Mutating a minibinder against pyridoxamine 5'-phosphate oxidase

A phenylalanine stands out in a loop otherwise rich in serine, alanine, glycine and proline. The loop belongs to the target, pyridoxamine 5'-phosphate oxidase from the Terrabacteria group, and a helical minibinder of 94 residues is modelled against it. All structures and changes in binding described here are computed predictions, with no measurement behind them.

Target sequence: MDTLNLAERYSAPPIDWAEVTGLVDAGYAQATEDAGPGRHTCWLTSLNADGSPHTNAVGGLWRDGSFWFVTGLTTRRGRNLRRDPRCNLALSLRELDLVIEGRADLVTDPEQLAALIPLWNAEGWPCELDAAAEPGPALTAPFSAQSAGGPPWHVFRLVAASAHAVQTVEPHGATRWRF

Starting binder: MSEEEFERIIERIEELIEEFYRMLEEGDFSERAQEIQREVKELLDQITDKERLEFALSKFSELYWKVSEEYEDEFNLFFWNNFDLNSLYRRVKR

Folding the sequences together gives this model.
């Protein structure tokens, strides 16, 4: 991992990537319930066929240093990612703004899906494995995950190639990472 | 809640989503669109039985899918910021 302190000239220390992932875990919530730092919208930008950006809100799970989300493959986001997996994810946390740049690839491995199901169940989405879905295993549920469109619900994993953050409170640091 | 009251809630949600779809077709993003969101949430909030809430969320999802095929971003933005289906389901006891 390469780290670039963008605020060195202002004597601000570099932001630690482990601290950022800790803040995402602590401050990232999709729910509107009254339980912690509040709701944060993640904005995912995918690429249209003509290369223009398409940005919309997405919910998901932060796990193993990756963002995991579900989308129906016939949605614009789903079609875009199947054609070109490059995407950006932007979110504002209480103390910093974060951008993740990378690839979101389709996840069809039943063992990986099985590991995610309890996590989504704990979030209040009673999903199960849909082993018969095409082009490979997906999830099924009695109702949609937020922002996922219609079934079948396929899982994508956003793996970061780079990230950058700007602190919105003291010390007002800024850092870029390449993974 | 009586079965009749529950059925009226479901019917009202269907009417509201159909109205919202017509508004999107016309490009109408007026204050009425926000009122629809609030009314749908208020209706869902009245359901305290987990099986009934699951059914209502299923009906809402079916209508959502039909609307979102063409108006995914508009529908997502109007509902994303006002309530969370998972949170509603998680909060209901039994």
């Amino acid at each position: 991992m390469d780290t670039l302190n963008l605020a060195e000239r202002y004597s601000a220390p570099p932001i630690d990537w482990a601290e950022v992932t800790g803040l995402v875990d602590a401050g990232y919530a999709q729910a509107t319930e009254d339980a912690g730092p509040g709701r944060h919208t993640c904005w995912l930008t995918s690429l249209n066929a003509d290369g223009s950006p398409h940005t919309n809100a997405v919910g998901g799970l932060w796990r193993d240093g990756s963002f995991w989300f579900v989308t129906g493959l016939t949605t614009r986001r789903g079609r875009n990612l199947r054609r070109d997996p490059r995407c950006n994810l932007a979110l504002s946390l209480r103390e910093l703004d974060l951008v993740i740049e990378g690839r979101a690839d389709l996840v069809t491995d039943p063992e990986q899906l099985a590991a995610l199901i309890p996590l989504w169940n704990a979030e209040g989405w009673p999903c199960e494995l849909d082993a018969a879905a095409e082009p490979g295993p997906a999830l099924t549920a009695p109702f949609s995950a937020q922002s996922a469109g219609g079934p079948p619900w396929h899982v994508f994993r956003l793996v970061a190639a780079s990230a950058h953050a700007v602190q919105t409170v003291e010390p007002h640091g800024a850092t870029r990472w390449r993974f | 809640m009586s079965e009749e009251e529950f059925e009226r809630i479901i019917e009202r949600i269907e009417e509201l989503i159909e109205e919202f779809y017509r508004m999107l077709e016309e490009g109408d993003f007026s204050e009425r669109a926000q009122e629809i969101q609030r009314e749908v949430k208020e209706l869902l909030d009245q359901i305290t039985d987990k099986e009934r809430l699951e059914f209502a969320l299923s009906k809402f999802s079916e209508l959502y899918w039909k609307v979102s095929e063409e108006y995914e971003d508009e529908f997502n933005l109007f509902f994303w910021n006002n309530f969370d289906l998972n949170s509603l389901y998680r909060r209901v006891k039994r």

That phenylalanine is the target's F143. Binder helix 3 follows its loop from P142 to P151, helix 4 reaches the target's W43, T75 and R76, and helix 5 lies between F143 and the target's E123 to P126. Mutations are always in the binder, and each round is compared with the parent, the best design so far.

Round 1. S61D changes a helix 3 serine that rests against target F143 and hydrogen bonds to the backbone of S144. Computed binding drops sharply, and the variant has no reliable placement on the target. A charged carboxylate is probably hard to accommodate in the space that a small hydroxyl fills.

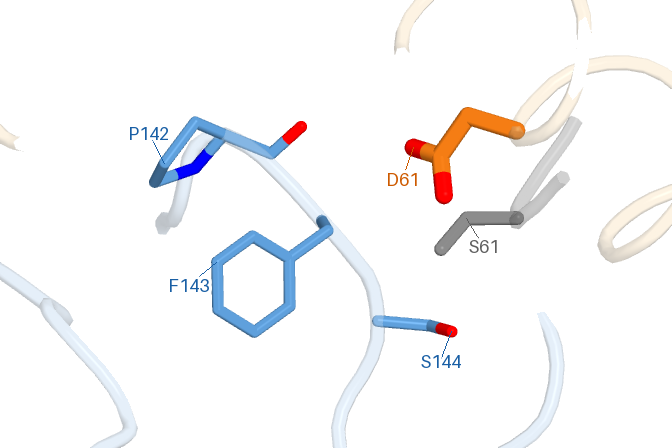
S61D beside target P142, F143 and S144, with the old side chain gray, the new one orange and target residues blue. These views use one predicted model apiece and draw its polar contacts as dashes; a bond that most other predictions lack is treated as absent in the text.

Round 2. R90I replaces a helix 5 arginine that lies along target E123 and hydrogen bonds to its backbone. Predicted binding goes far down, leaving the binder's position uncertain. Isoleucine is shorter and has no side-chain donor, so it presumably cannot stand in for the arginine at this acidic spot.

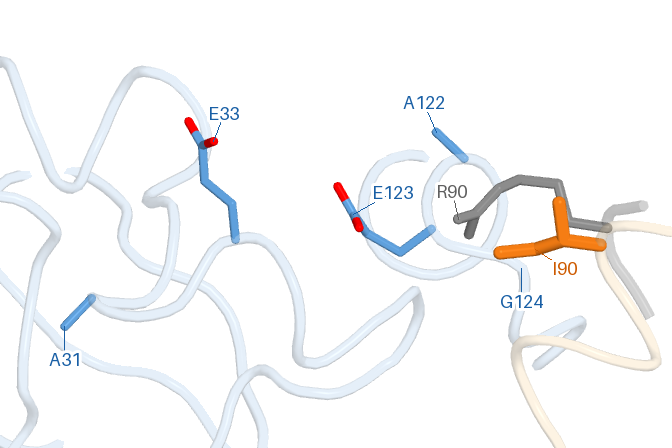
R90I with target A122, E123 and G124.

Round 3. D84E lengthens a residue in the loop before helix 5 that only grazes target Q146. The result is a large fall in computed binding, with no dependable model of the complex. So faint a contact does not explain this. The aspartate may help start the helix, a job glutamate generally does less well.

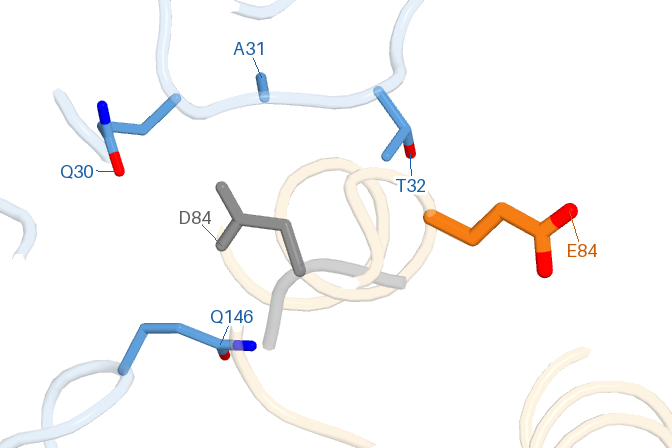
D84E, overlaid on the parent's pose, near target Q30, A31, T32 and Q146.

Round 4. L77D swaps out a helix 4 leucine that leans on target W43. Computed binding goes down steeply, and no convincing arrangement emerges. Covering a tryptophan ring likely suits a hydrocarbon much better than a charge that needs water around it.

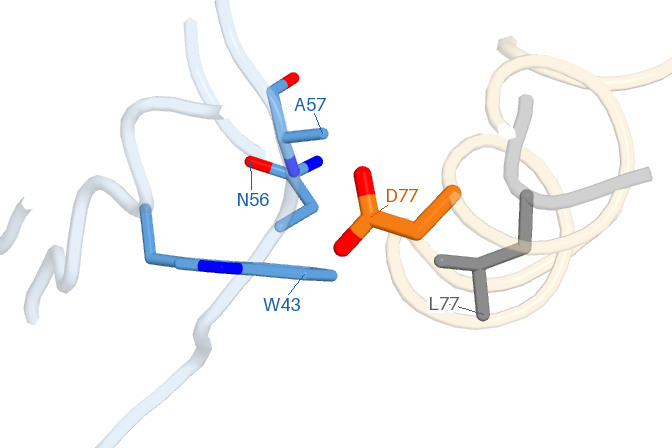
L77D, overlaid on the parent's pose, with target W43, N56 and A57.

Round 5. E72M alters a helix 4 glutamate in contact with target T75. The variant falls far below the parent in predicted binding and does not dock convincingly. Methionine offers similar length without the charge, which may matter next to the target's R76.

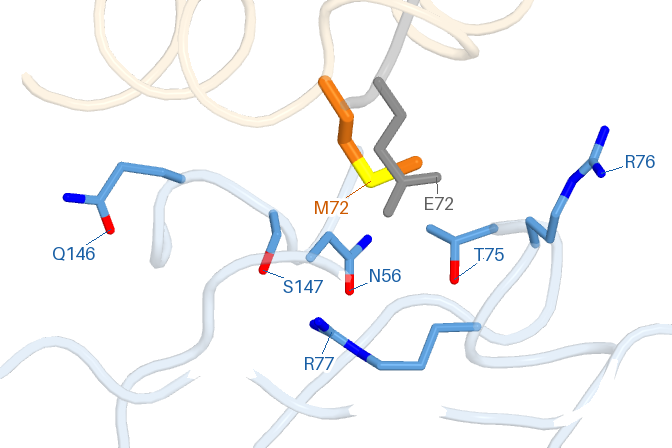
E72M with target T75, R76 and R77.

Round 6. L85F enlarges a helix 5 leucine that sits against target F143. Computed binding goes up, and this variant becomes the parent. F85 meets the same partner, so the contacts alone do not explain the gain, though the ring may cover F143 somewhat better.

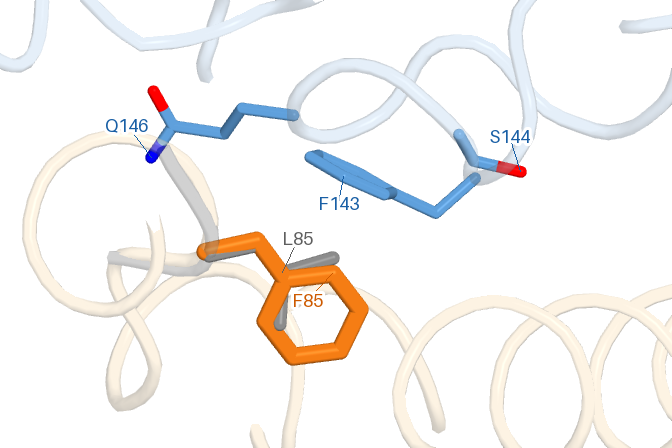
L85F with target F143, S144 and Q146.

Round 7. Q37A and N86F come together. Q37, in helix 2, has no lasting contact with the target, while N86, in helix 5, touches target G124 and W125. Predicted binding rises, and both mutations are carried forward. A37 stays clear of the target, whereas F86 keeps the old partners and adds E123, F143 and A145. Broader nonpolar packing is a plausible cause, but this round cannot separate the two mutations.

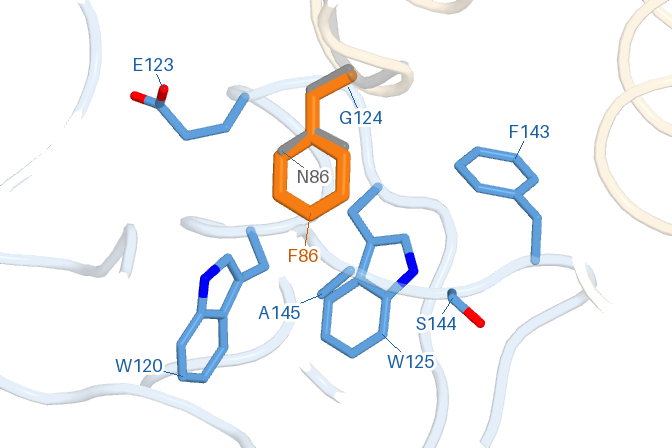
N86F among target E123, G124, W125, F143 and A145.

Round 8. N76T changes a helix 4 asparagine that lies against target S147. A large drop in computed binding follows, and the complex is poorly defined. Threonine branches close to the backbone, which could crowd the target loop or strain the helix.

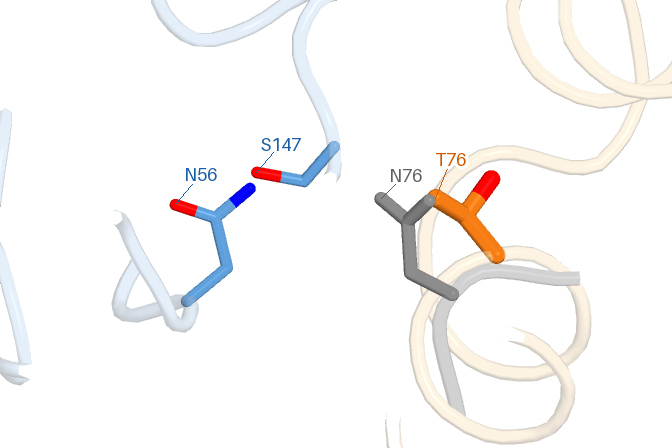
N76T, overlaid on the parent's pose, with target N56 and S147.

Round 9. L57R and E72R introduce two arginines. L57, in helix 3, contacts target F143, and E72 now hydrogen bonds to the backbone of target R76 as well as touching T75. Computed binding goes far down, with no trustworthy pose. Either mutation could be responsible, since one puts a charge against an aromatic ring and the other brings like charges close together.

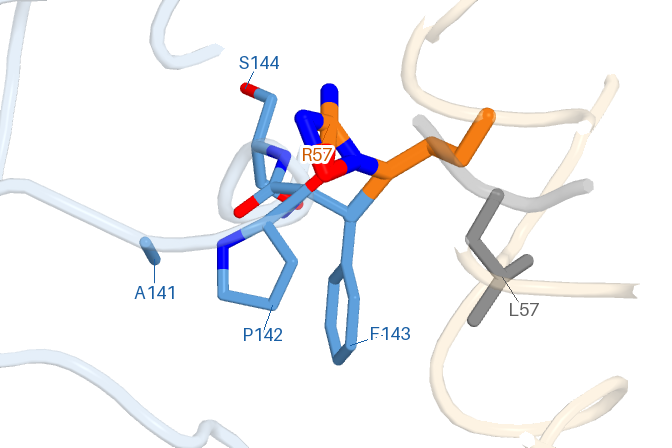
L57R with target P142, F143 and S144.

Round 10. Y64F is paired with E72S. In the parent, Y64 of helix 3 lies on target S144 and G149 and hydrogen bonds to the G149 backbone, while E72 engages target T75 and R76. Predicted binding is much lower, and the binder finds no settled position. Each mutation removes a hydrogen-bonding group used in the parent, and their effects cannot be told apart here.

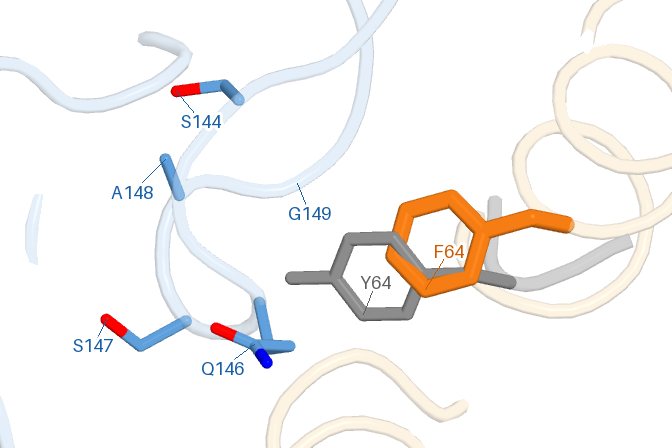
Y64F with target S144, S147, A148 and G149.

Round 11. F85I puts a branched aliphatic side chain where the ring meets target F143. Up goes computed binding, and the new parent carries A37, I85 and F86. I85 still touches F143, just as leucine and phenylalanine did. The contacts do not account for this order of preference, which follows neither size nor aromaticity and may reflect finer details of shape.

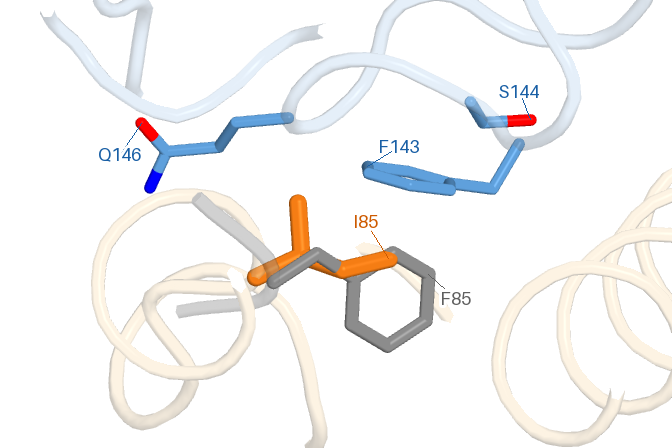
F85I with target F143, S144 and Q146.

Round 12. F86N restores the original asparagine in place of a ring that here touches target E123, G124, W125 and A145. Computed binding falls a long way, and the placement becomes unreliable. Because A37 remains, this isolates position 86 and suggests that the ring's packing drove the gain in round 7. Q37A has no demonstrated benefit of its own.

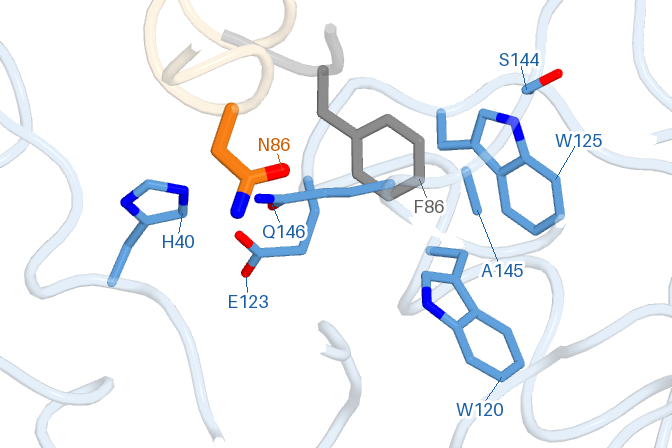
F86N with target E123, W125 and A145.

Round 13. Y64F, this time alone, removes the hydroxyl from the tyrosine that lies on target S144 and G149 and hydrogen bonds to the latter's backbone. Predicted binding goes down sharply. F64 keeps no stable contact, and the neighbouring W65 gains packing on target G149 but loses its hydrogen bond to S144. The hydroxyl seems to hold the ring against the loop, and its loss could be enough to explain round 10.

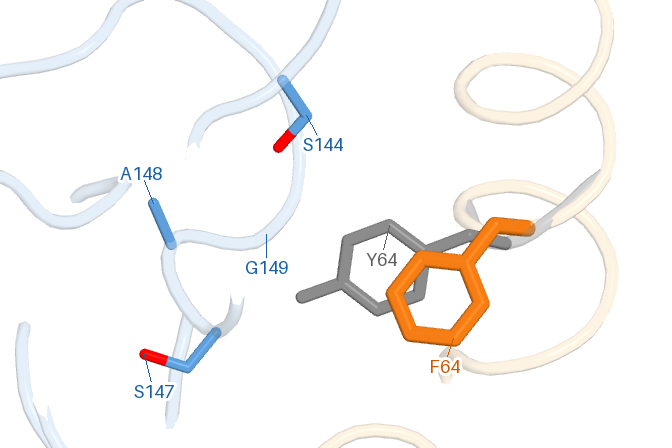
Y64F with target S144, S147, A148 and G149.

Round 14. Y64S trades the same tyrosine, with its hold on target S144 and G149, for a short side chain bearing a hydroxyl. Computed binding goes down, though less than with phenylalanine. S64 also fails to engage the target, and helix 4 changes partners: D73 touches target H54 and hydrogen bonds to N56, while N76 leaves S147 for a hydrogen bond to the A57 backbone. These contacts may partly compensate. Together, the two variants suggest that position 64 needs both the ring's reach and the hydroxyl at its tip.

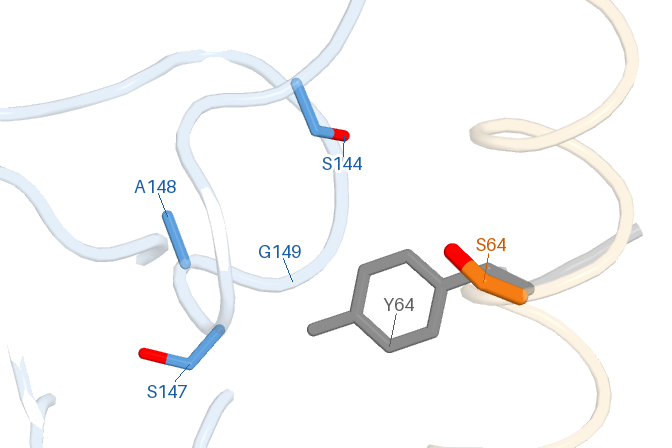
Y64S with target S144, S147, A148 and G149.

Round 15. E72D shortens the glutamate that touches target T75 and hydrogen bonds to the R76 backbone. The loss in computed binding is large, and no firm pose is found. Aspartate keeps the charge without the length, and methionine kept the length without the charge, so the position appears to need both.

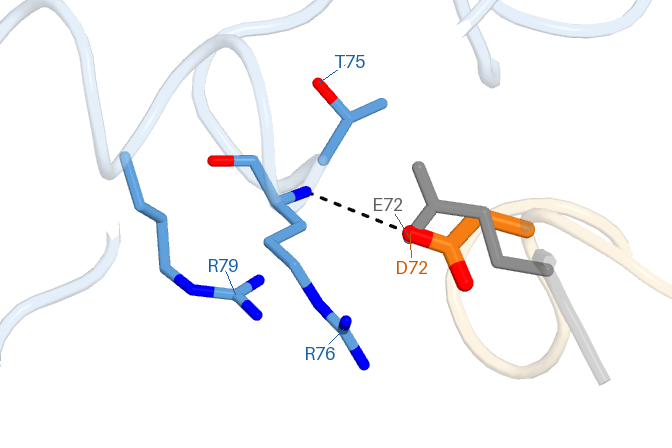
E72D with target T75, R76 and R79.

Round 16. W80Q replaces a helix 4 tryptophan that lies across target Q146 and S147 and hydrogen bonds to Q146 through its own backbone. Predicted binding drops far below the parent's. Q80 merely brushes target R39, A57 and Q146. Binder D73 gains a hydrogen bond to target N56, but Y64 loses its contact with S144 and its bond to G149, and W65 loses its bond to S144. The bulky indole probably helps seat the binder along the whole loop.

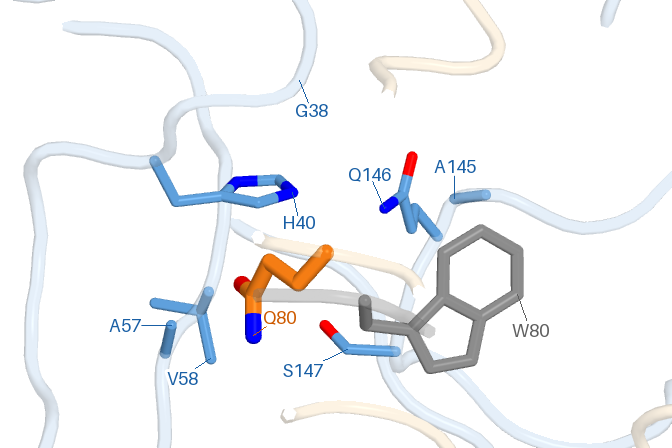
W80Q with target A57, Q146 and S147.

Round 17. L57Q and D73W change a leucine resting on target F143 and a helix 4 aspartate that forms a salt bridge with target R76. Computed binding goes down heavily, without a credible docking arrangement. A nonpolar contact turns polar and a charge pair is removed, so either or both may be at fault.

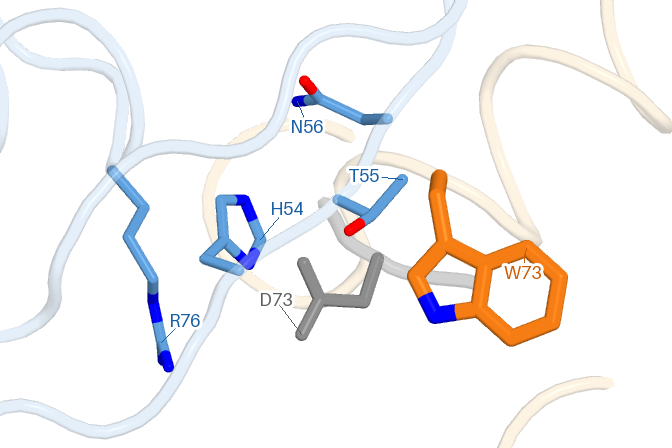
D73W with target H54, N56 and R76.

The best design overall comes from round 11 and differs from the start by Q37A, L85I and N86F. Its interface is modelled with confidence, and its predicted binding is far above that of the starting binder.

Final binder: MSEEEFERIIERIEELIEEFYRMLEEGDFSERAQEIAREVKELLDQITDKERLEFALSKFSELYWKVSEEYEDEFNLFFWNNFDIFSLYRRVKR

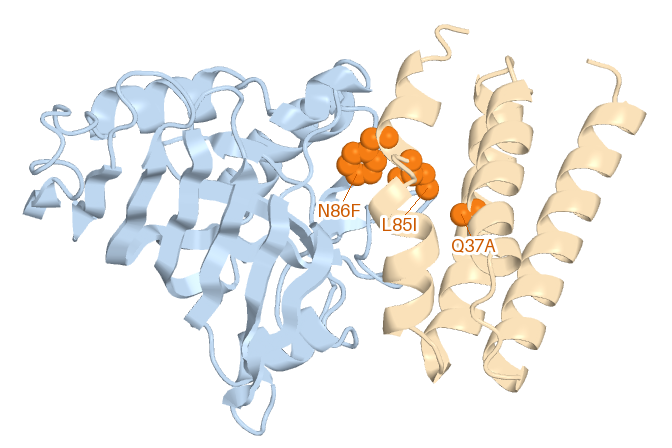
The final complex, with the target pale blue, the binder pale orange and the side chains that differ from the start as orange spheres.

Around target F143, the predictions favor a close, largely nonpolar cover from binder L57, I85 and Y89, with a small neutral residue at 61. Isoleucine is the best of the side chains tried at 85. Next door, they favor phenylalanine over asparagine at 86, against target G124, W125 and A145, and a long hydrogen-bond donor such as R90 at target E123.

Along the target loop from S144 to P151, the favored design uses aromatic residues that also make hydrogen bonds: Y64, W65 and W80. At target T75 and R76 it keeps a full-length glutamate at 72 and the D73 salt bridge. Support for L57 and D73 comes only from paired mutations, and W65 and Y89 are untested.

The predictions argue against aspartate at 61 or 77, against removing the hydroxyl at 64, and against giving up the rings at 64, 80 or 86. Even the modest-looking D84E, N76T and E72D cost a great deal of computed binding, so length and shape deserve as much care here as charge.